User: My target is a DsrE family protein from Pygmaiobacter massiliensis: MIKAVFHIDDAERWQMVFKNVENLLAYYADKSELAQIEIVSNGNAVVPLAQKDVAFSAAVETLTQKDVLVCACANALRGWEISAKDLLPNVNIVPAGVVELVEKQRDGYAYIKP

The starting design is an antibody Fv: VH: QVQLVQSGAEVKKPGASVKVSCKASGYTFSFFAISWVRQAPGQGLEWMGVIRGNGETTYAQKLQGRVTMTTDTSTSTAYMELRSLRSDDTAVYYCARVKHHQLDVWGQGTTVTVSS VL: DIQMTQSPSSLSASVGDRVTITCRASEDVSGYLSWYQQKPGKAPKLLIYAADFLDTGVPSRFSGSGSGTDFTLTISSLQPEDFATYYCQQDYPGSTFGQGTKLEIK

Predicted structure:
Amino acid sequence: MIKAVFHIDDAERWQMVFKNVENLLAYYADKSELAQIEIVSNGNAVVPLAQKDVAFSAAVETLTQKDVLVCACANALRGWEISAKDLLPNVNIVPAGVVELVEKQRDGYAYIKP
Amino acid sequence: QVQLVQSGAEVKKPGASVKVSCKASGYTFSFFAISWVRQAPGQGLEWMGVIRGNGETTYAQKLQGRVTMTTDTSTSTAYMELRSLRSDDTAVYYCARVKHHQLDVWGQGTTVTVSS
Amino acid sequence: DIQMTQSPSSLSASVGDRVTITCRASEDVSGYLSWYQQKPGKAPKLLIYAADFLDTGVPSRFSGSGSGTDFTLTISSLQPEDFATYYCQQDYPGSTFGQGTKLEIK
Repeated sequence: MIKAVFHIDDAERWQMVFKNVENLLAYYADKSELAQIEIVSNGNAVVPLAQKDVAFSAAVETLTQKDVLVCACANALRGWEISAKDLLPNVNIVPAGVVELVEKQRDGYAYIKP
Repeated sequence: QVQLVQSGAEVKKPGASVKVSCKASGYTFSFFAISWVRQAPGQGLEWMGVIRGNGETTYAQKLQGRVTMTTDTSTSTAYMELRSLRSDDTAVYYCARVKHHQLDVWGQGTTVTVSS
Repeated sequence: DIQMTQSPSSLSASVGDRVTITCRASEDVSGYLSWYQQKPGKAPKLLIYAADFLDTGVPSRFSGSGSGTDFTLTISSLQPEDFATYYCQQDYPGSTFGQGTKLEIK
């Protein structure tokens, strides 16, 4: 099983993150190897998770249906005044994004910041 | 649907050991840690420790040396063993899934009675 | 060890009342604070995580607030099914629960 944590802190980087996650999933699916992938967003990257854009929402849903964990930093959400009800379905809230990133790396996740 | 199903009630004598199982279903077992929490009759919740998906454990200081937490990934099952039982270990023992520092799904509980 | 102190230890209230339960940590827990509801004979149920985010399916009459060391669970209009024991939990360095607050009907 491989483990990867993606860090996004700039909303403009979401498309690259989506592309890289899909490429990683395809590579290990071809090898019949389980992949645990988590995306941790902080800074202004949490904003699109609450905007309900149709294409963005569909991209996130596709990843969560593939068992990708999509996470938003609670401190960032508070700073943008985003409540849990504003978020897309199946988005997880972590208390602090930077702590989540450190803990996943300690737990053997490769760190990727596209 | 995420579920944690625990083994049945146990009656033990002081000095014995108990091993409680917690079978997980509805998610990829190795992705999340399992925490164990106990509750003595009429008392509050007491955190016992956690076992992470990579097998690493952290135990409550009070229980260091007496508790062992393990997992069997092939059966999606977590185990908690408590040794050198005393009467004050009489409690309901819960397993719970740890998702991002919260205990989001709990087992039904296993009653362990320690009596002389 | 971080100590978690809940207040009050028990509380009697009527249906429709606004209820406030507090939880104080001996050290800053940086928002790693959850609230659980437990009914007799049942496992605890997660209500609130990350201090102020409601778990899926939790009624909107529940709310959490606070930061640092001082945290509050509020029930804005008490319902018959809300009579239970409530626990806070920190999970920042190691984990500890508050001693519980028993909410009874009066």

How does it sit on the target?

Model: All structures and binding outcomes here come from computation rather than measurement. Numbering is sequential along each chain.

In CDR-L2, light-chain D52 forms a salt bridge with target R78, while light-chain F53 lies against target A74, L77, R78, A84 and I93. Light-chain Y32 covers target P95 and V99. In CDR-H3, heavy-chain K99, H100 and H101 hydrogen-bond to target N92, E100 and E103, respectively. CDR-H1 rests near target Q36 and L69.

User: What does light-chain Y49R/D52R do?

Model: The modelled interaction gets much weaker, and no reliable pose emerges. Framework Y49 of the light chain originally rests on target I93, and D52 pairs with target R78. Two new positive charges could repel that arginine, but their effects are not separated.

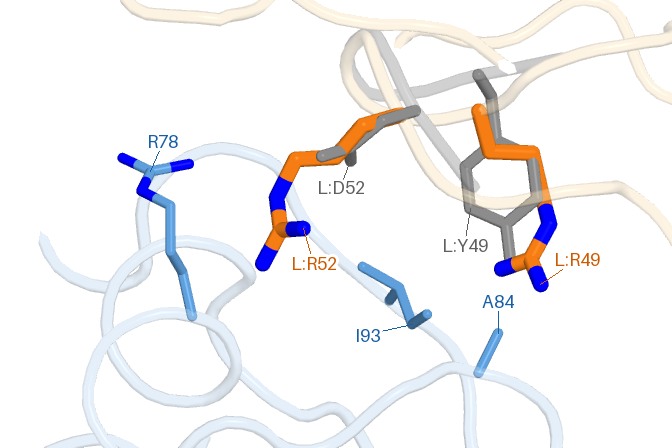
Light-chain Y49R/D52R near target R78, A84 and I93, with old side chains gray, new ones orange and target residues blue. Only one of the repeated predictions is pictured each time, with dashes for its possible hydrogen bonds; a bond that most other predictions lack is treated as absent in the text.

User: And light-chain D52E alone?

Model: This design is also far weaker in the model, with no dependable placement. Glutamate keeps the charge but adds a methylene, so the site beside target R78 may suit aspartate's shorter reach.

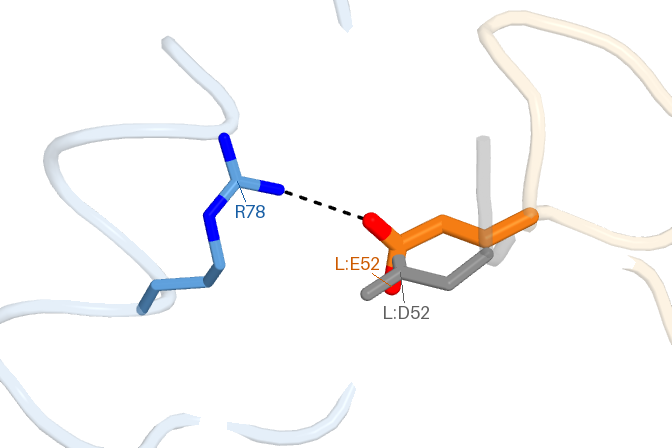
Light-chain D52E beside target R78.

User: What about light-chain G31N/Y32F?

Model: The modelled interaction gets stronger, making this the parent sequence for further substitutions. In CDR-L1, glycine only grazes target P95, whereas asparagine hydrogen-bonds to target N75 and the P95 backbone and packs against R78 and P95. Phenylalanine keeps tyrosine's contacts and adds target A96, and heavy-chain H101 now meets target P95. Both the polar bonds and the nonpolar packing plausibly help.

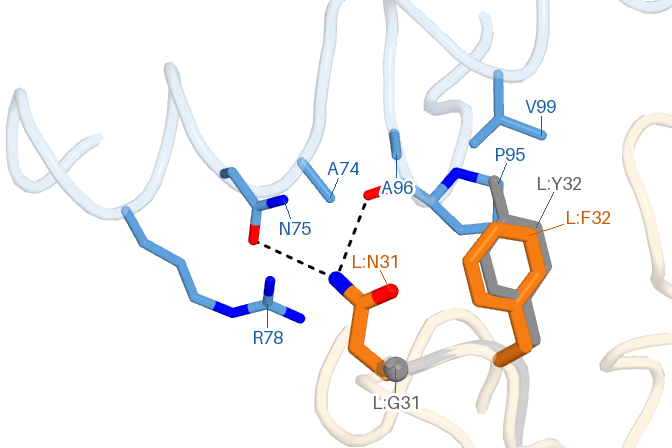
Light-chain G31N/Y32F with target N75, R78, P95, A96 and V99.

User: How does heavy-chain N54G fare?

Model: Predicted strength stays about level, so the parent sequence is kept. This CDR-H2 position gives up its hydrogen bond and packing with target D107, suggesting they contribute little.

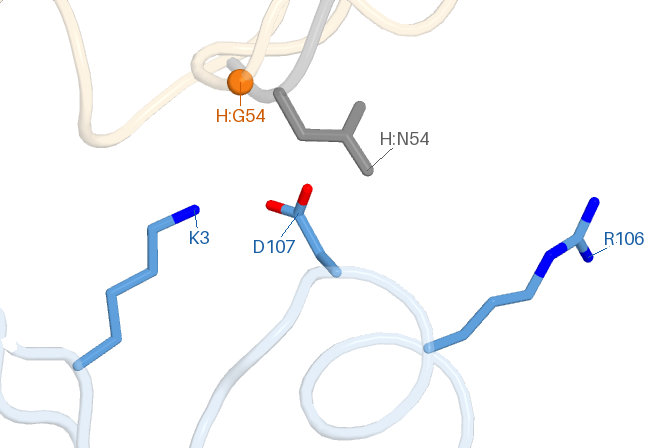
Heavy-chain N54G near target K3, R106 and D107.

User: And heavy-chain F31Q?

Model: It strengthens the modelled interaction and joins the parent sequence. Phenylalanine in CDR-H1 leans on target Q36 and D67. Glutamine packs against target Q36 and L69 and hydrogen-bonds to both the side chain and backbone of D67, so this polar patch seems to prefer a hydrogen-bond donor. Heavy-chain N54 also gains a backbone bond to target D107.

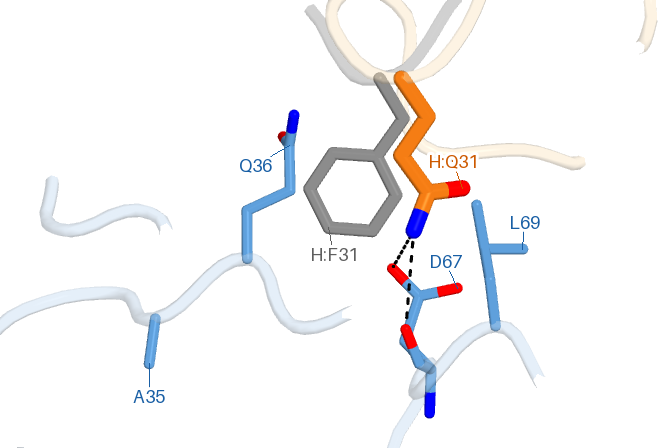
Heavy-chain F31Q with target Q36, D67 and L69.

User: What happens with heavy-chain H100E and light-chain A51I/D52N?

Model: The modelled interaction gets weaker. Heavy-chain H100 hydrogen-bonds to target E100, while its replacement puts negative charge near target E38 and E100. Light-chain N52 reduces the salt bridge with target R78 to a hydrogen bond, and position 51 stays peripheral. Either charge change could be responsible.

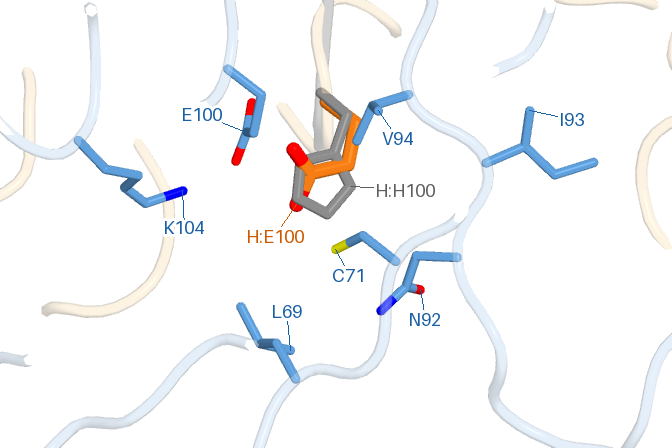
Heavy-chain H100E near target N92, V94 and E100.

User: What about heavy-chain T28A with light-chain F53S?

Model: Predicted binding weakens sharply. Serine abandons nearly the whole patch under the phenylalanine, just brushing target I93. Heavy-chain positions 28 and 31 also lose their hydrogen bonds to target D67, so the cost may arise on both chains.

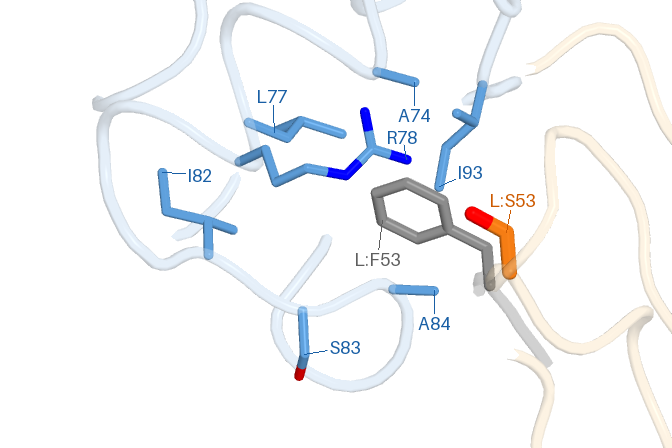
Light-chain F53S with target L77, R78, A84 and I93.

User: And light-chain A50L?

Model: The result is a much weaker modelled interaction. Leucine keeps the backbone hydrogen bond to target R78 and adds contacts with target I93, V94 and P95. However, light-chain N31 loses its bond to target N75 and its packing against R78, and heavy-chain Q31 loses a bond to target D67. The extra bulk probably shifts how the binder sits.

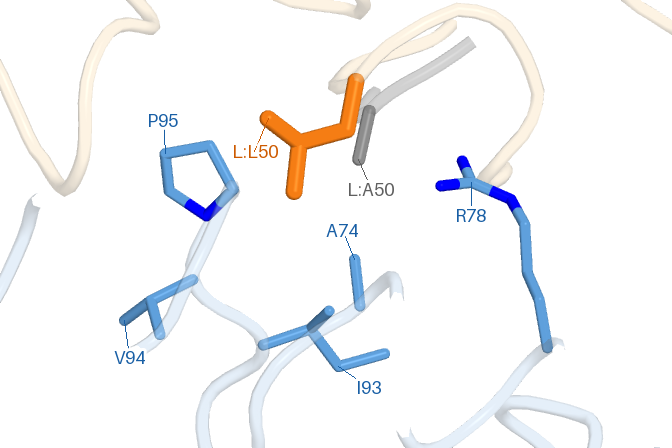
Light-chain A50L among target R78, I93, V94 and P95.

User: What does heavy-chain Q31H with light-chain F32Y/A51R give?

Model: The modelled interaction is essentially unchanged. Histidine preserves the hydrogen bonds to target D67, consistent with a donor suiting that site. Tyrosine keeps only target P95, and arginine packs against target R78 despite their like charges. Heavy-chain H100 gains a bond to target N92, so gains and losses may cancel.

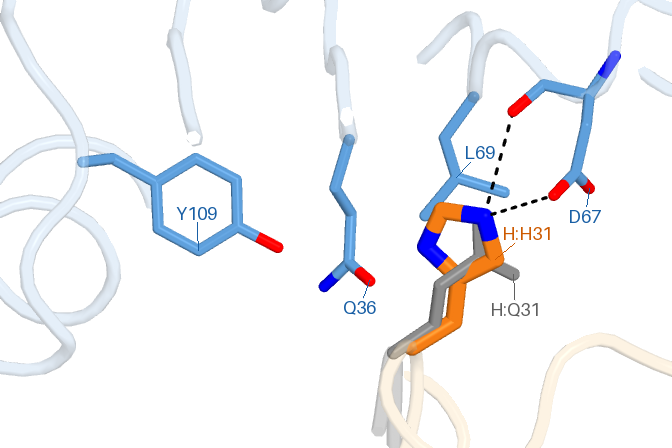
Heavy-chain Q31H with target Q36, D67 and L69.

User: How about heavy-chain H101K with light-chain F32D/D52G?

Model: This design is predicted to bind far more weakly. Lysine lacks histidine's hydrogen bond to target E103, aspartate largely leaves the nonpolar target patch of P95, A96 and V99, and glycine cannot pair with target R78. New contacts elsewhere, including a salt bridge from heavy-chain R52 to target E103, apparently cannot compensate.

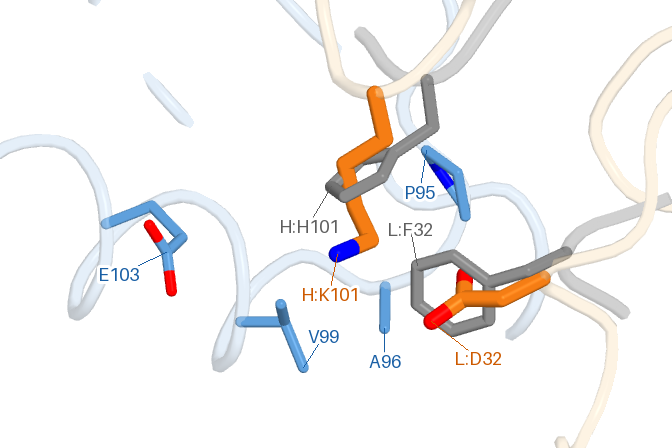
Heavy-chain H101K and light-chain F32D near target P95, A96, V99 and E103.

User: And heavy-chain S30T with light-chain P93G?

Model: Modelled strength hardly moves. Threonine keeps serine's hydrogen bond to target Q36 and adds one through its backbone. Light-chain position 93, in CDR-L3, makes no lasting target contact either way.

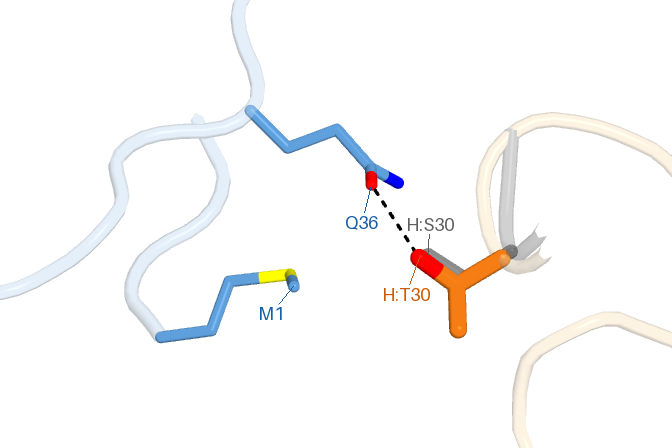
Heavy-chain S30T beside target M1 and Q36.

User: What about light-chain D52W/F53Q?

Model: The pair weakens the modelled interaction. Tryptophan lies against target R78 without pairing with its charge, and glutamine retains only target I93 from phenylalanine's patch. Light-chain A50 also loses its backbone bond to target R78. Either substitution could contribute.

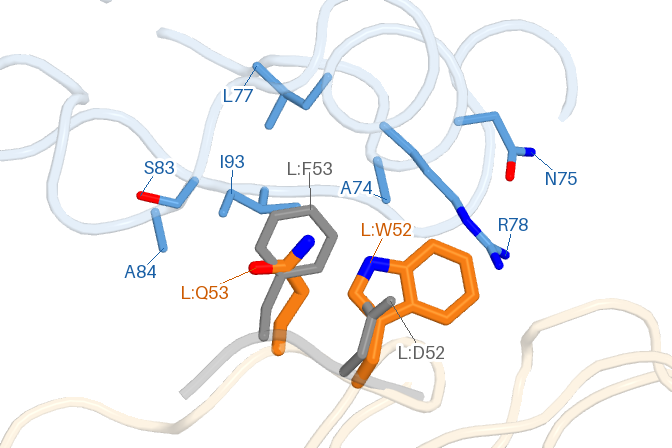
Light-chain D52W/F53Q with target L77, R78, A84 and I93.

User: What does heavy-chain S30T do alone?

Model: It leaves predicted binding about the same. Both side chains offer target Q36 a hydroxyl, and the added backbone bond brings no evident benefit.

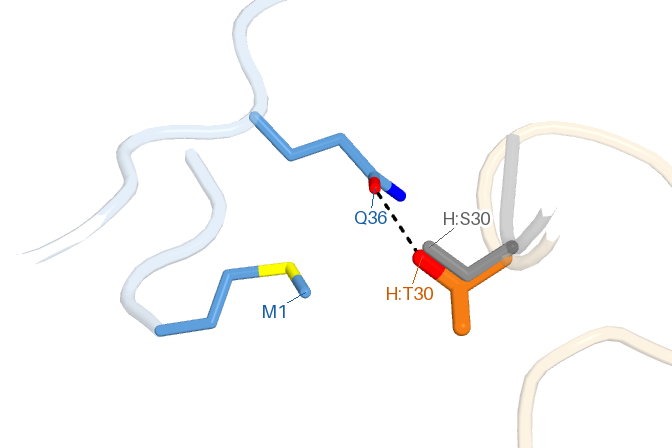
Heavy-chain S30T near target M1 and Q36.

User: And heavy-chain T28L with light-chain F53I?

Model: The modelled interaction holds steady. Leucine trades a hydrogen bond to target D67 for packing against target Q36, while isoleucine keeps only target I93. Heavy-chain Q31 and light-chain N31 lose bonds to target D67 and N75, respectively, so neither bond appears essential. The contacts do not fully explain this tolerance.

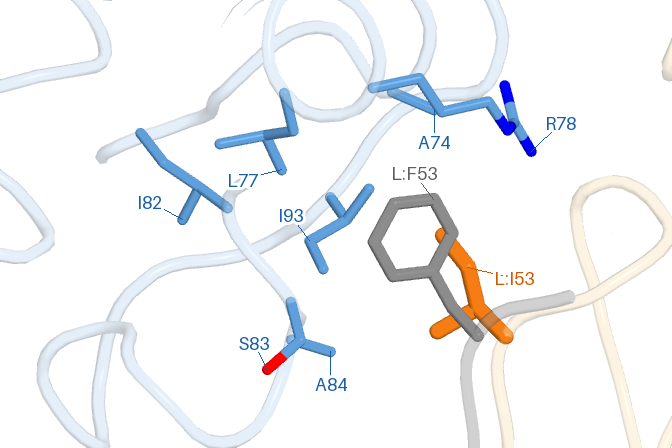
Light-chain F53I with target L77, R78, A84 and I93.

User: How does heavy-chain Q102M with light-chain F53L fare?

Model: Again, predicted strength is similar, and the parent sequence stands. The CDR-H3 substitution loses only a glancing contact with target I93. Leucine, like isoleucine, still packs against that residue, suggesting that hydrophobic character matters more than an aromatic ring at light-chain position 53.

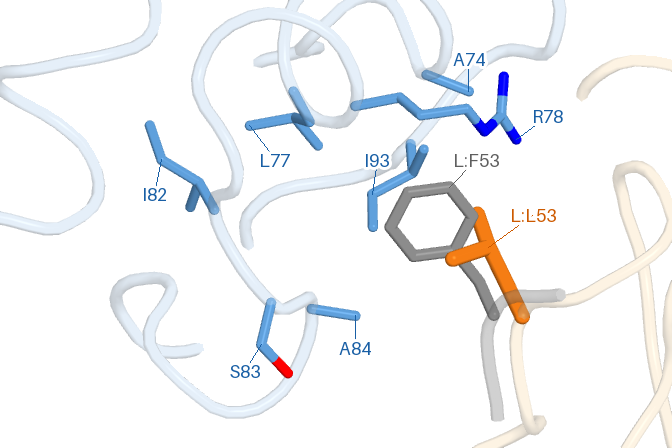
Light-chain F53L near target L77, R78, A84 and I93.

User: What about heavy-chain T58R/V98D with light-chain L54E?

Model: The modelled interaction gets stronger, and this becomes the parent sequence. Neither heavy-chain position contacts the target consistently before or after, and light-chain position 54 still only skims target A84.

Elsewhere, heavy-chain R52 gains a salt bridge with target D107, although heavy-chain E56 also nears that acid and N54 loses its backbone bond to it. Light-chain A50 gains packing against target P95 as heavy-chain H101 loses it. The benefit may be indirect and cannot be assigned to one substitution.

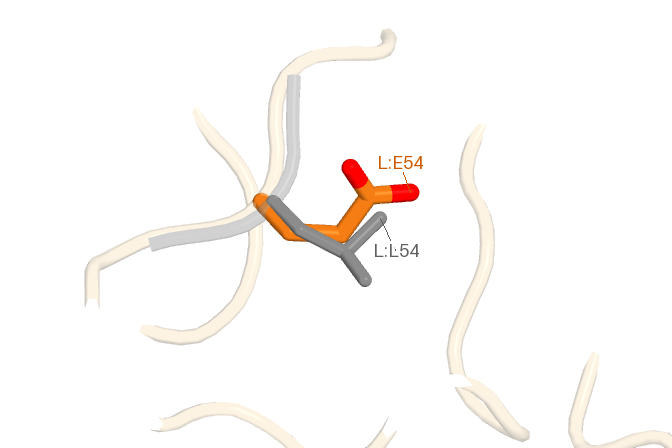
Light-chain L54E, with no target residue close enough to be drawn.

User: And heavy-chain S30T on this parent sequence?

Model: There is no appreciable change in the modelled interaction, so serine stays. Threonine again keeps the hydrogen bond to target Q36 and adds one from its backbone.

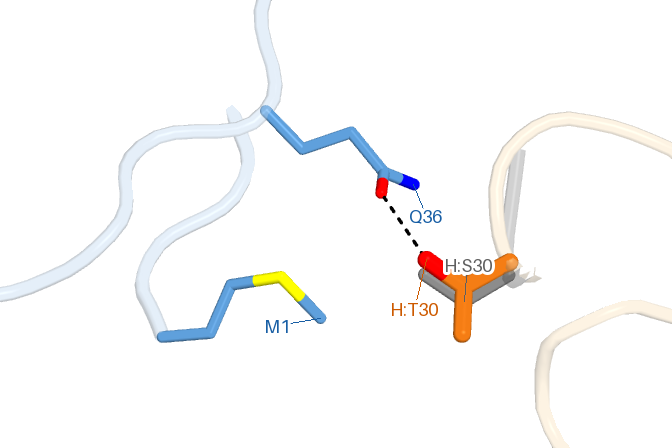
Heavy-chain S30T with target M1 and Q36.

User: Which design is best overall?

Model: The best carries heavy-chain F31Q/T58R/V98D and light-chain G31N/Y32F/L54E. Its modelled interaction is much stronger than the starting design's, and its interface is confidently predicted.

Its sequence is: VH: QVQLVQSGAEVKKPGASVKVSCKASGYTFSQFAISWVRQAPGQGLEWMGVIRGNGETRYAQKLQGRVTMTTDTSTSTAYMELRSLRSDDTAVYYCARDKHHQLDVWGQGTTVTVSS VL: DIQMTQSPSSLSASVGDRVTITCRASEDVSNFLSWYQQKPGKAPKLLIYAADFEDTGVPSRFSGSGSGTDFTLTISSLQPEDFATYYCQQDYPGSTFGQGTKLEIK

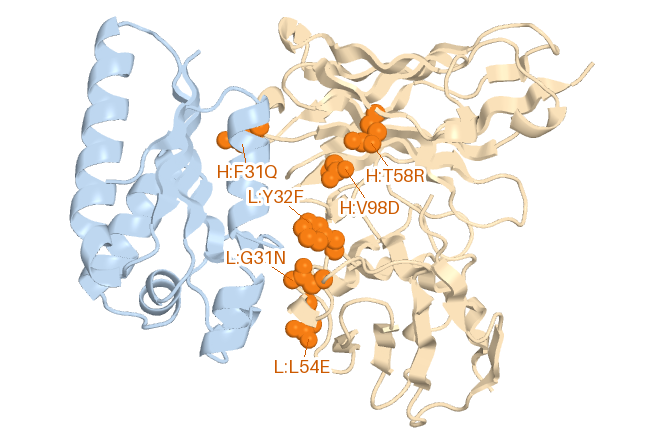
The whole final complex, with the target pale blue, the binder pale orange and side chains that differ from the start as orange spheres.

User: What does this target want from a binder?

Model: On the light chain, the predictions favor aspartate at 52 facing target R78, small alanine at 50, and a hydrophobic residue at 53 against target I93. They also favor light-chain N31 and F32, as a pair, around target N75 and P95.

On the heavy chain, they favor a hydrogen-bond donor such as glutamine or histidine at 31, facing target D67. The best design retains heavy-chain H100 and H101 against target E100 and E103, and pairs heavy-chain R52 with target D107. Heavy-chain R58 and D98 with light-chain E54 are supported only as a group.

The clearest things to avoid are leucine's bulk at light-chain 50 and replacing light-chain D52, even with glutamate. Combined substitutions also argue, less directly, against polar residues at light-chain 53 and acids at light-chain 32 or heavy-chain 100.